Designing a minibinder against a Levilactobacillus DJ-1/PfpI family protein

How can one small protein cover a greasy helical surface, satisfy the backbone of an exposed strand and accommodate a cluster of acidic side chains? That was the problem posed by this site on a DJ-1/PfpI family protein from Levilactobacillus.

The target sequence, possibly one domain of the protein: MKQALVMLYPGFCYFEVAALTEILAFKEDEWTVTTVGADRQNYLGEDGLQVLAEKSFSQVDPLAVDLMILPGIDNYHVPLADSRNVAFLRQLNTASRPNYCGNVQLTSIVGQGRVIRSDPIYRWPL

The starting binder, 86 residues long: MSEFEELEEELNGDFDEESAVEFVLKAYKAYQNGEISFDELMELLKKLRKKVKDDEALVNFVEAVIELIEFLKSDDNRLRFIQFYR

In silico complex, binder last:
């Protein structure tokens, strides 16, 4: 059984994610979809829909994740202001690429030293 | 008329968020039911991407759908990130 995660944060776009999870639902005997967030709580989407994060990041085994879906959002500064979001994505990325546990990637890659109040951010810095 | 030709004819219409989602899901269902091939599905999605080329959000959505469908077809067992941008 393969594991897909949908990461939630305030202001996320639901409709784009819903199309992807519907496609995964055609393969429900192969895929499990779980919503996750920094906290195990309801997150308010951009269109007013509240969606429960079924697990917090601490409840996820990063080695067991096969697909991570990151919803769109108009203002990426919102989720980036919570350092736990970027830290979780780094953890997943590092777990999937153990060869990159070397001395360089963790200090120079994502979110490190980036000034959130600079130019608009259009997507996660993966 | 074949299912592929019917779907291809739907691409002549205009698209917004709702109709793009409906088309994608209709095309994917046709593929899952064996009514169109994988190559035909990918051709339809690439045509949709071209049709909506002036709408960045719709282009990004269609690209994410294509990325998911290619990943599901692949033998790649590594973690895949699919993200949207604005």
């Amino acid at each position: 059984m393969k594991q897909a995660l949908v990461m939630l944060y305030p202001g996320f776009c639901y409709f784009e994610v819903a199309a992807l999870t519907e496609i995964l639902a055609f393969k429900e005997d192969e895929w499990t979809v779980t919503t996750v967030g920094a906290d195990r709580q309801n997150y308010l989407g951009e269109d007013g829909l509240q969606v429960l994060a079924e697990k917090s990041f601490s409840q996820v085994d990063p080695l067991a994740v096969d697909l991570m879906i990151l919803p769109g959002i108009d203002n990426y500064h919102v989720p980036l202001a919570d350092s736990r979001n970027v830290a979780f994505l780094r953890q997943l990325n590092t777990a999937s690429r153990p060869n990159y546990c070397g001395n360089v990637q963790l200090t120079s890659i994502v979110g490190q030293g980036r000034v959130i109040r600079s130019d608009p951010i259009y997507r996660w810095p993966l | 008329m074949s299912e592929f030709e019917e779907l291809e004819e739907e691409l002549n219409g205009d698209f917004d968020e709702e109709s793009a989602v409906e088309f994608v899901l209709k095309a994917y269902k046709a593929y899952q039911n064996g009514e169109i091939s994988f190559d035909e599905l990918m051709e339809l999605l690439k045509k949709l991407r071209k049709k909506v080329k002036d709408d960045e959000a719709l282009v990004n959505f269609v690209e994410a759908v294509i990325e998911l469908i290619e990943f599901l077809k692949s033998d790649d067992n590594r973690l895949r990130f699919i993200q949207f941008y604005r």

Every structure here was modelled, and every verdict on binding is a prediction from that model, not a measurement.

At the start, two binder helices lay against the target's surface from Phe15 to Trp31. Binder residues 80 to 83 paired with a target strand, and the last three reached into nearby loops. Each round altered the best design so far, the baseline. Throughout, substituted residues are the binder's, and the partners they touched are the target's.

1. We began with Glu17 to Tyr, Asn77 to Glu, Leu79 to Phe and Arg80 to Glu. Glu17 had touched Phe15, Asn77 had grazed Asp66, and Arg80 had leaned on Leu67. Leu79, just before the binder's strand, had nestled among target Val65, Asp66, Leu67, Leu92 and Ser96. With these substitutions, the binder was predicted to bind far less avidly. The pose shifted, and Glu80 kept its backbone hydrogen bonds but left Leu67. New acids near target Asp66 may have been unwelcome.

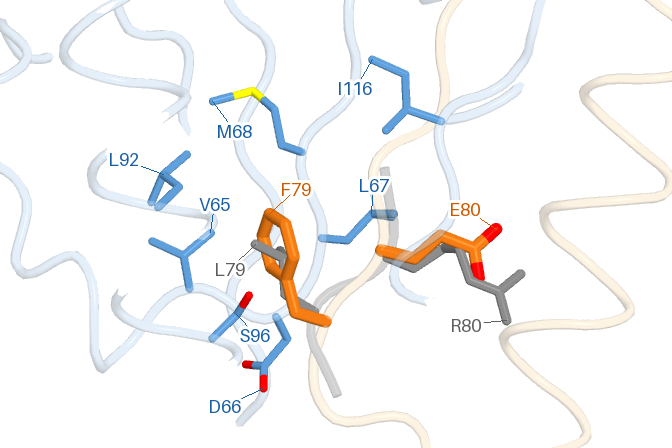
Leu79 to Phe and Arg80 to Glu, old side chains gray and new ones orange, with target residues including Asp66, Leu67 and Leu92 in blue. Only one of the repeated predictions is pictured each time, with dashes for its possible hydrogen bonds; the text goes by what most predictions agree on, which may be fewer bonds.

2. Next, Leu79 to Phe came with Tyr85 to Arg, replacing a ring that had rested on Tyr122 and Arg123. The predicted consequence was weakened binding. Phe79 added Met68 to its neighbours, but Arg85 only brushed Arg123. Either the extra bulk or the lost ring could have been responsible.

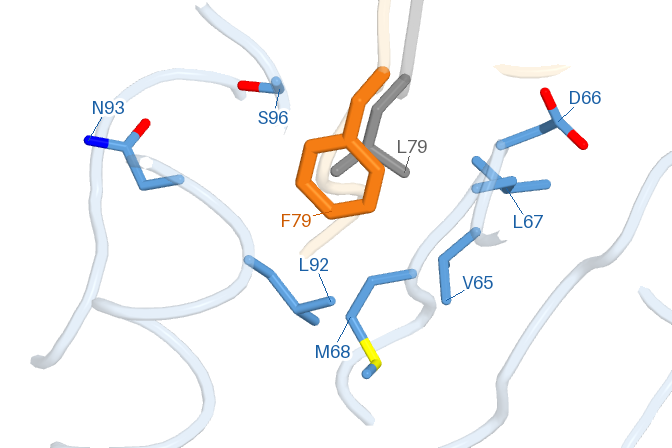
Leu79 to Phe among target Val65, Leu67, Met68 and Leu92.

3. This round combined Phe61 to Trp, Phe71 to Tyr, Leu79 to Tyr and Arg80 to Lys. On the binder's fourth helix, Phe61 had covered Glu16 and Ala19, and Phe71 had covered Trp31 and Leu67. Following these substitutions, modelled binding was greatly reduced. Trp61 gained a hydrogen bond to the Glu16 backbone, but both tyrosines lost Leu67, suggesting that hydroxyl groups suited that greasy patch poorly.

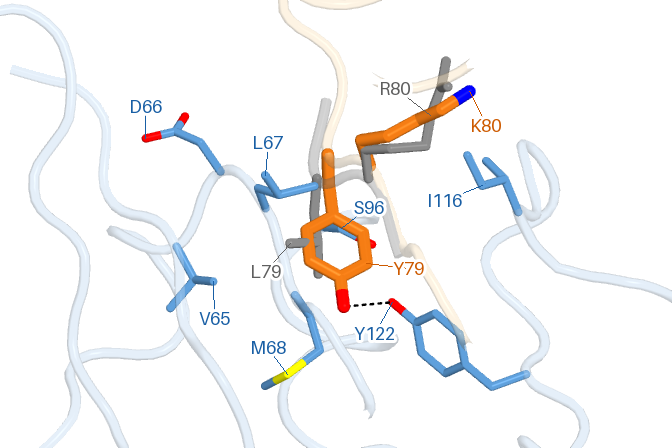
Leu79 to Tyr and Arg80 to Lys near target Val65, Leu67, Met68 and Ile116.

4. At the tail, Tyr85 to Arg was paired with Arg86 to Phe. Arg86 had formed salt bridges with the acidic cluster of Glu16, Glu46 and Asp74. The pair appeared beneficial to predicted binding and entered the baseline. Arg85 touched Tyr122, while Phe86 settled among Ile73, Tyr76 and target residues 121 to 124. Burying a ring there plausibly repaid the lost salt bridges.

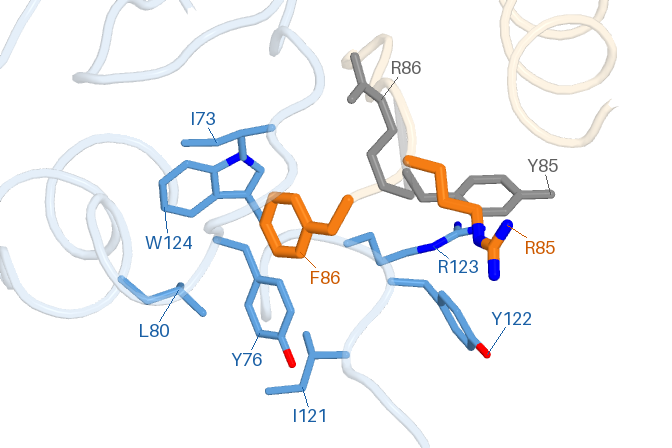
Arg86 to Phe and Tyr85 to Arg with target Ile73, Tyr76, Tyr122 and Trp124.

5. Then came Glu17 to Phe, Arg80 to Asp, Phe81 to Trp and Gln83 to Arg. In the strand, Phe81 had lain against Met68, Leu89 and Leu92, and Gln83 had hydrogen-bonded to the Trp124 backbone. Carrying these substitutions, the design was expected to bind far more weakly than the baseline. No reliable pose emerged, so contacts could not explain why.

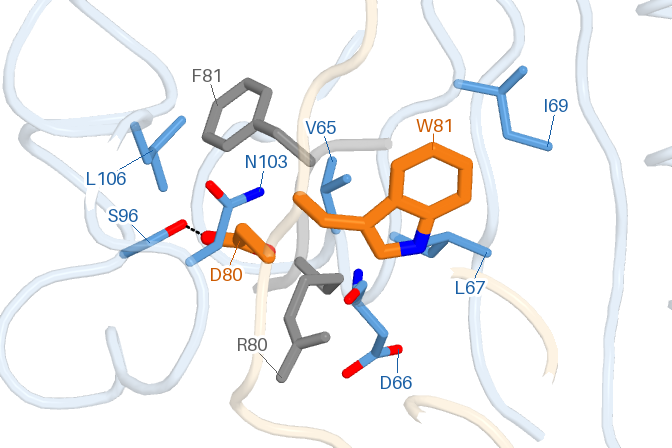
Phe81 to Trp and Arg80 to Asp with target Asp66, Leu67 and Ile69.

6. This round made Glu10 to Gln, Leu79 to Phe, Ile82 to Val and Phe84 to Val. Glu10 had no lasting partner, Ile82 had touched Leu67, and Phe84 had contacted Glu16, Val17, Leu20 and Pro71. With these four, the binder was predicted to bind less avidly. Val84 lost Val17 and Leu20, the pose moved, and hydrogen bonds to target Tyr122 and Trp124 disappeared. Binder Glu17 also approached the acidic cluster, perhaps adding repulsion.

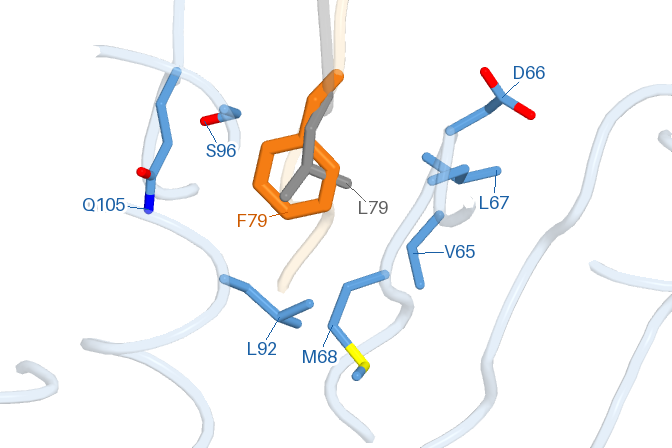
Leu79 to Phe beside target Val65, Met68, Leu92 and Ser96.

7. Tyr28 to Asn, Leu79 to Phe, Gln83 to Ile and Phe86 to Thr followed. Tyr28, on the second helix, had spanned Ile23 and Phe26, while Gln83 and Phe86 had both touched Trp124. The computed consequence was sharply weakened binding. In a shifted pose, Asn28 lost Phe26, Ile83 could not keep the side-chain hydrogen bond, and Thr86 reached only Gly72 and Ile73. Removing two rings probably contributed.

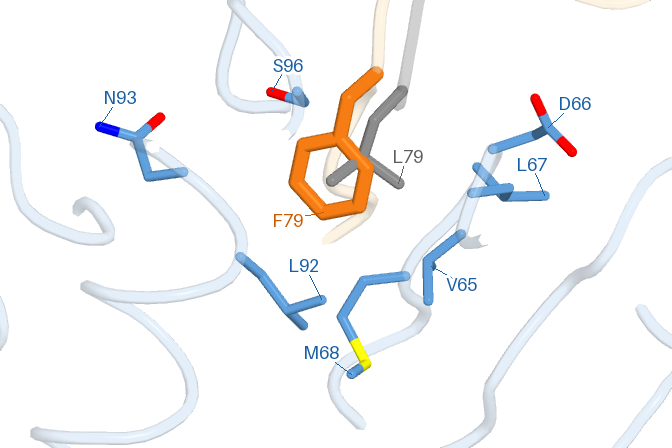
Leu79 to Phe with target Leu67, Met68, Leu92 and Asn93.

8. Asn77 to Gln, at the rim near Asp66, accompanied Phe84 to Tyr, whose original ring had faced Val17 and Leu20. Following these substitutions, predicted binding was greatly reduced. Gln77 stayed peripheral. Tyr84 hydrogen-bonded to the Glu16 backbone but lost Val17, and binder Phe61 came off Glu16. The space may have been too tight for an added hydroxyl.

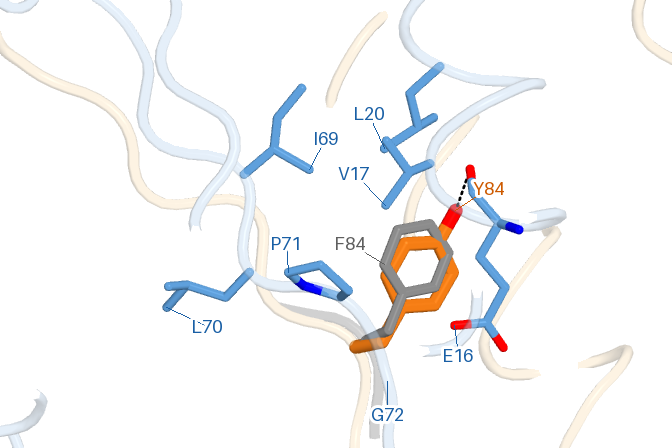
Phe84 to Tyr among target Glu16, Val17, Leu20 and Pro71.

9. The second helix received Glu17 to Arg and Leu25 to Val, at positions touching Phe15 and Glu22, respectively. The pair appeared detrimental to modelled binding. Both contacts survived, and Arg17 even gained a salt bridge to Glu46, so the contacts left this result unexplained. Valine's poor fit to helices was one possible cause.

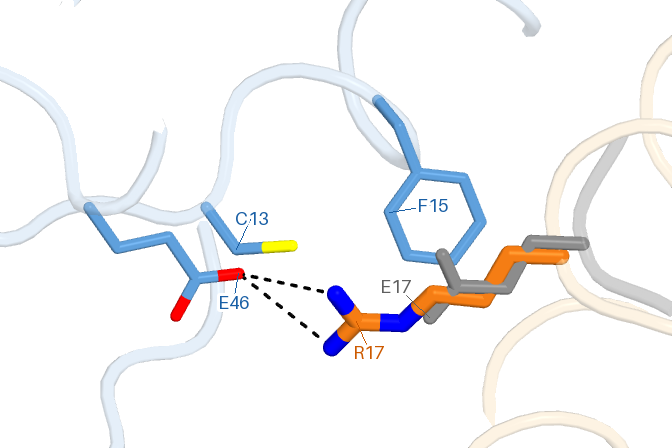
Glu17 to Arg near target Cys13, Phe15 and Glu46.

10. Leu25 to Pro, again facing Glu22, came with Ala57 to Leu, where alanine had just reached Glu16. Carrying both, the design was predicted to be a weaker binder than the baseline. Pro25 still touched Glu22 and Leu57 added little, but binder Val21 lost Ala19. Proline, lacking a backbone amide hydrogen, may have distorted the helix.

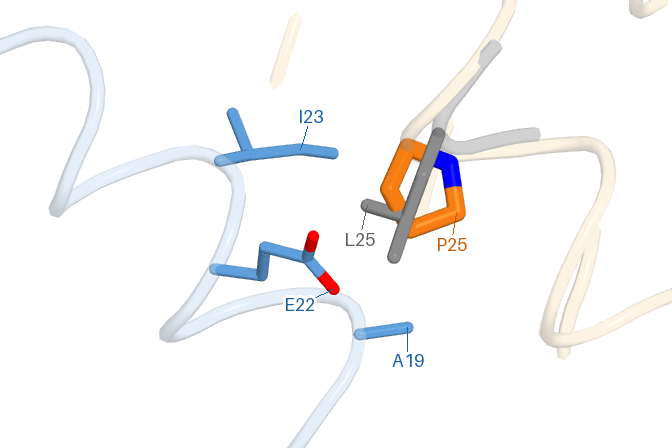
Leu25 to Pro beside target Ala19, Glu22 and Ile23.

11. Phe84 to Tyr returned with Phe71 to Ile, replacing the ring over Trp31 and Leu67. With this pair, the binder was expected to bind less avidly. Tyr84 behaved as before, Ile71 merely skimmed Leu67, and binder Leu72 lost Leu24 and Lys27. Poorer packing probably mattered, though it did not explain why the loss was milder than in round 8.

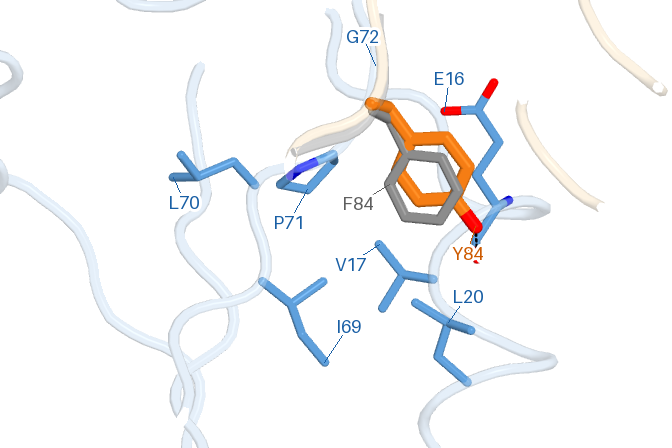
Phe84 to Tyr with target Glu16, Leu20, Pro71 and Gly72.

12. Next were Arg78 to Asp and Phe84 to Val. Arg78 had only grazed Asp66, whereas Phe84 had reached in to Val17 and Leu20. The predicted consequence was strengthened binding, and both were carried forward. Asp78 remained marginal. Val84 sat against Glu16, Pro71 and Gly72 and kept its backbone bond to Leu70, while binder Phe61 gained Phe15. A smaller residue may have let its neighbours settle, although valine had not rescued round 6.

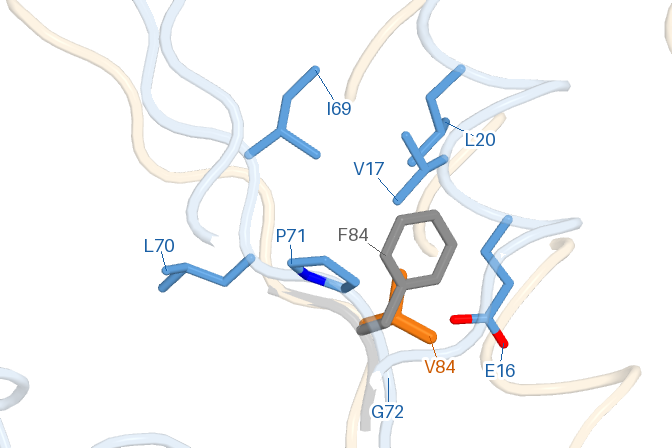
Phe84 to Val among target Glu16, Leu70, Pro71 and Gly72.

13. Leu79 to Phe, in the hollow by Leu92, was now joined by Phe86 to Arg, replacing the ring beside Tyr76 and Trp124. Following these substitutions, computed binding was reduced. Arg86 recovered its salt bridges and Phe79 again reached Met68, while binder Phe81 lost Leu126. Phe79, a recurring feature of setbacks, was a plausible but unproven culprit.

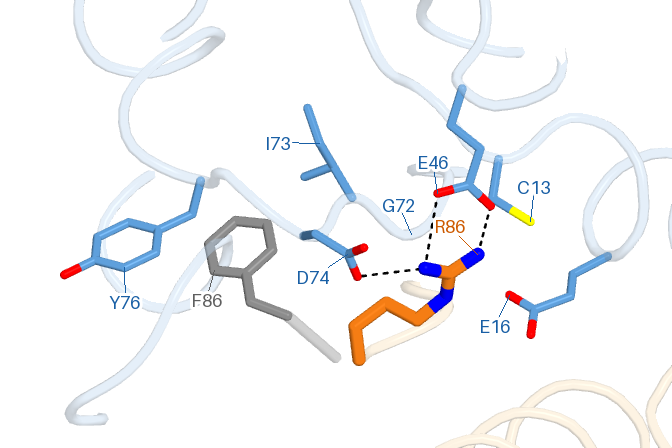
Phe86 to Arg with target Glu16, Glu46 and Asp74.

14. This round brought Leu25 to Lys, Leu68 to Ile, Val84 to Phe and Arg85 to Asp. Leu25 had touched Glu22, Leu68 had covered Leu20 and Ile23, Val84 had met Gly72, and Arg85 had rested on Arg123. The set appeared highly detrimental to predicted binding. Lys25 and Asp85 formed salt bridges with Glu22 and Arg123, but Ile68 left Ile23, binder Phe61 left Glu16, and binder Phe86 left Ile121. The new charge pairs apparently could not offset disturbed packing.

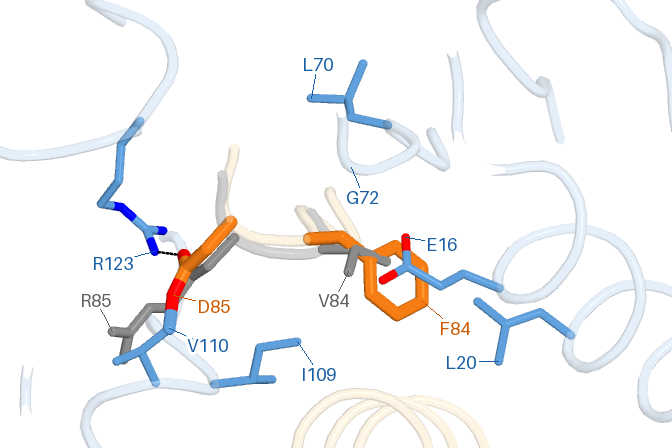
Val84 to Phe and Arg85 to Asp near target Glu16, Leu20 and Arg123.

15. Leu79 to Pro and Gln83 to His altered both ends of the strand, where Leu79 had filled its hollow and Gln83 had held Leu70 and Trp124. Carrying these, the design was modelled as a far weaker binder than the baseline. Neither new residue kept a lasting contact, the binder moved, and its Arg80 lost the backbone bonds to Asp66 and Met68. Proline's rigid ring may have disrupted the strand pairing.

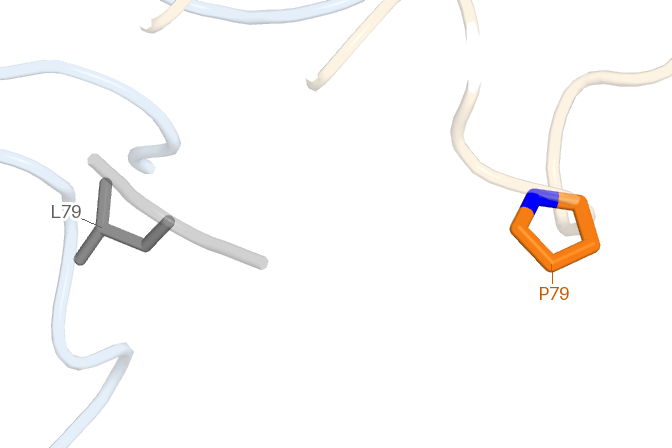
Leu79 to Pro, with the previous binder laid onto the new pose and no target residues drawn.

16. Leu72 to Tyr came with Phe81 to His, Gln83 to Leu and Arg85 to Tyr. Leu72 had contacted Leu24, Lys27 and Trp31, and the others had touched Met68, Trp124 and Arg123, respectively. With these substitutions, the binder was predicted to bind far less avidly. It could not be placed with confidence, leaving the cause uncertain, though polar histidine seemed a poor match for Phe81's largely oily surroundings.

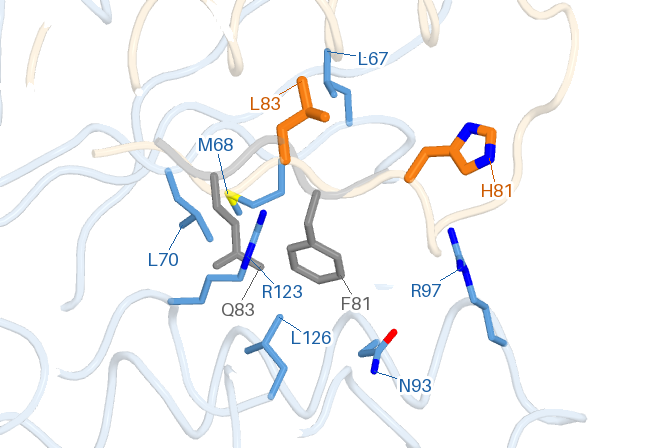
Phe81 to His and Gln83 to Leu, laid onto the earlier design's pose beside target Met68, Leu70 and Leu126.

17. This round combined Ala57 to Lys, Arg80 to Lys, Ile82 to Val and Phe86 to Arg. Ala57 had scarcely met Glu16, Arg80 and Ile82 had flanked Leu67, and Phe86 had lain among the target's aromatic residues. The predicted consequence was strengthened binding, and all four were kept. Lys57 touched Phe15 and formed a salt bridge with Glu46, Arg86 engaged Glu16, Glu46 and Asp74, and Lys80 and Val82 preserved the strand pairing. Meeting the acidic cluster with two positive charges may explain the contrast with round 13, although no substitution was tested alone.

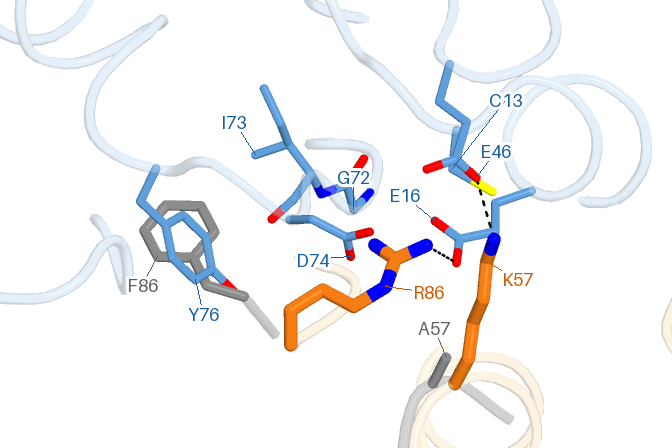
Phe86 to Arg and Ala57 to Lys with target Glu16, Glu46, Ile73 and Asp74.

Round 17 gave the best design overall, predicted to bind far better than the start and with a confidently modelled interface. It carried Lys57, Asp78, Lys80, Val82, Val84 and Arg85, with the original Arg86 restored.

The final sequence: MSEFEELEEELNGDFDEESAVEFVLKAYKAYQNGEISFDELMELLKKLRKKVKDDEKLVNFVEAVIELIEFLKSDDNDLKFVQVRR

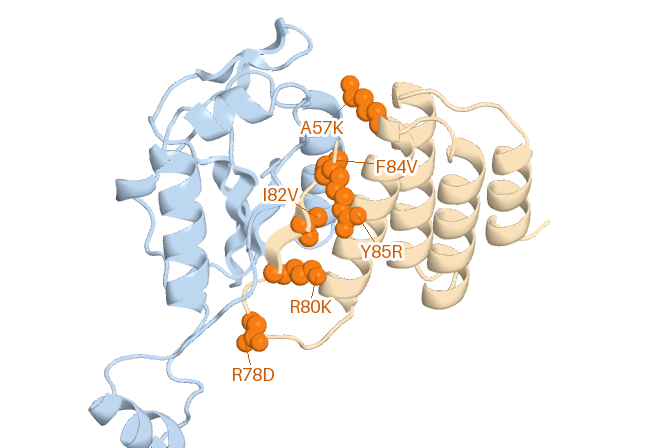
The whole final complex, target pale blue and binder pale orange, with side chains that differ from the start as orange spheres.

So what did this target want? Because substitutions always came in groups, each preference is an inference. The predictions favored an intact backbone pairing between binder residues 80 to 84 and target Asp66, Met68 and Leu70. Along that stretch, the best designs kept leucine at 79, phenylalanine at 81 and a hydrogen-bonding glutamine at 83, with arginine or lysine at 80, isoleucine or valine at 82, and compact valine at 84. On the binder's helices, Val21, Leu25, Tyr28, Phe61, Leu68, Phe71 and Leu72 supplied the hydrophobic cover.

At the acidic cluster, the predictions favored binder Lys57 together with Arg86, although phenylalanine at 86 offered another route through the target's nearby aromatic residues. They disfavored designs with rings at 79, tyrosine at 84, acids at 80, proline at 25 or 79, or replacements at 81 and 83. An extra salt bridge or hydrogen bond did not by itself ensure better predicted binding, especially when nearby packing suffered.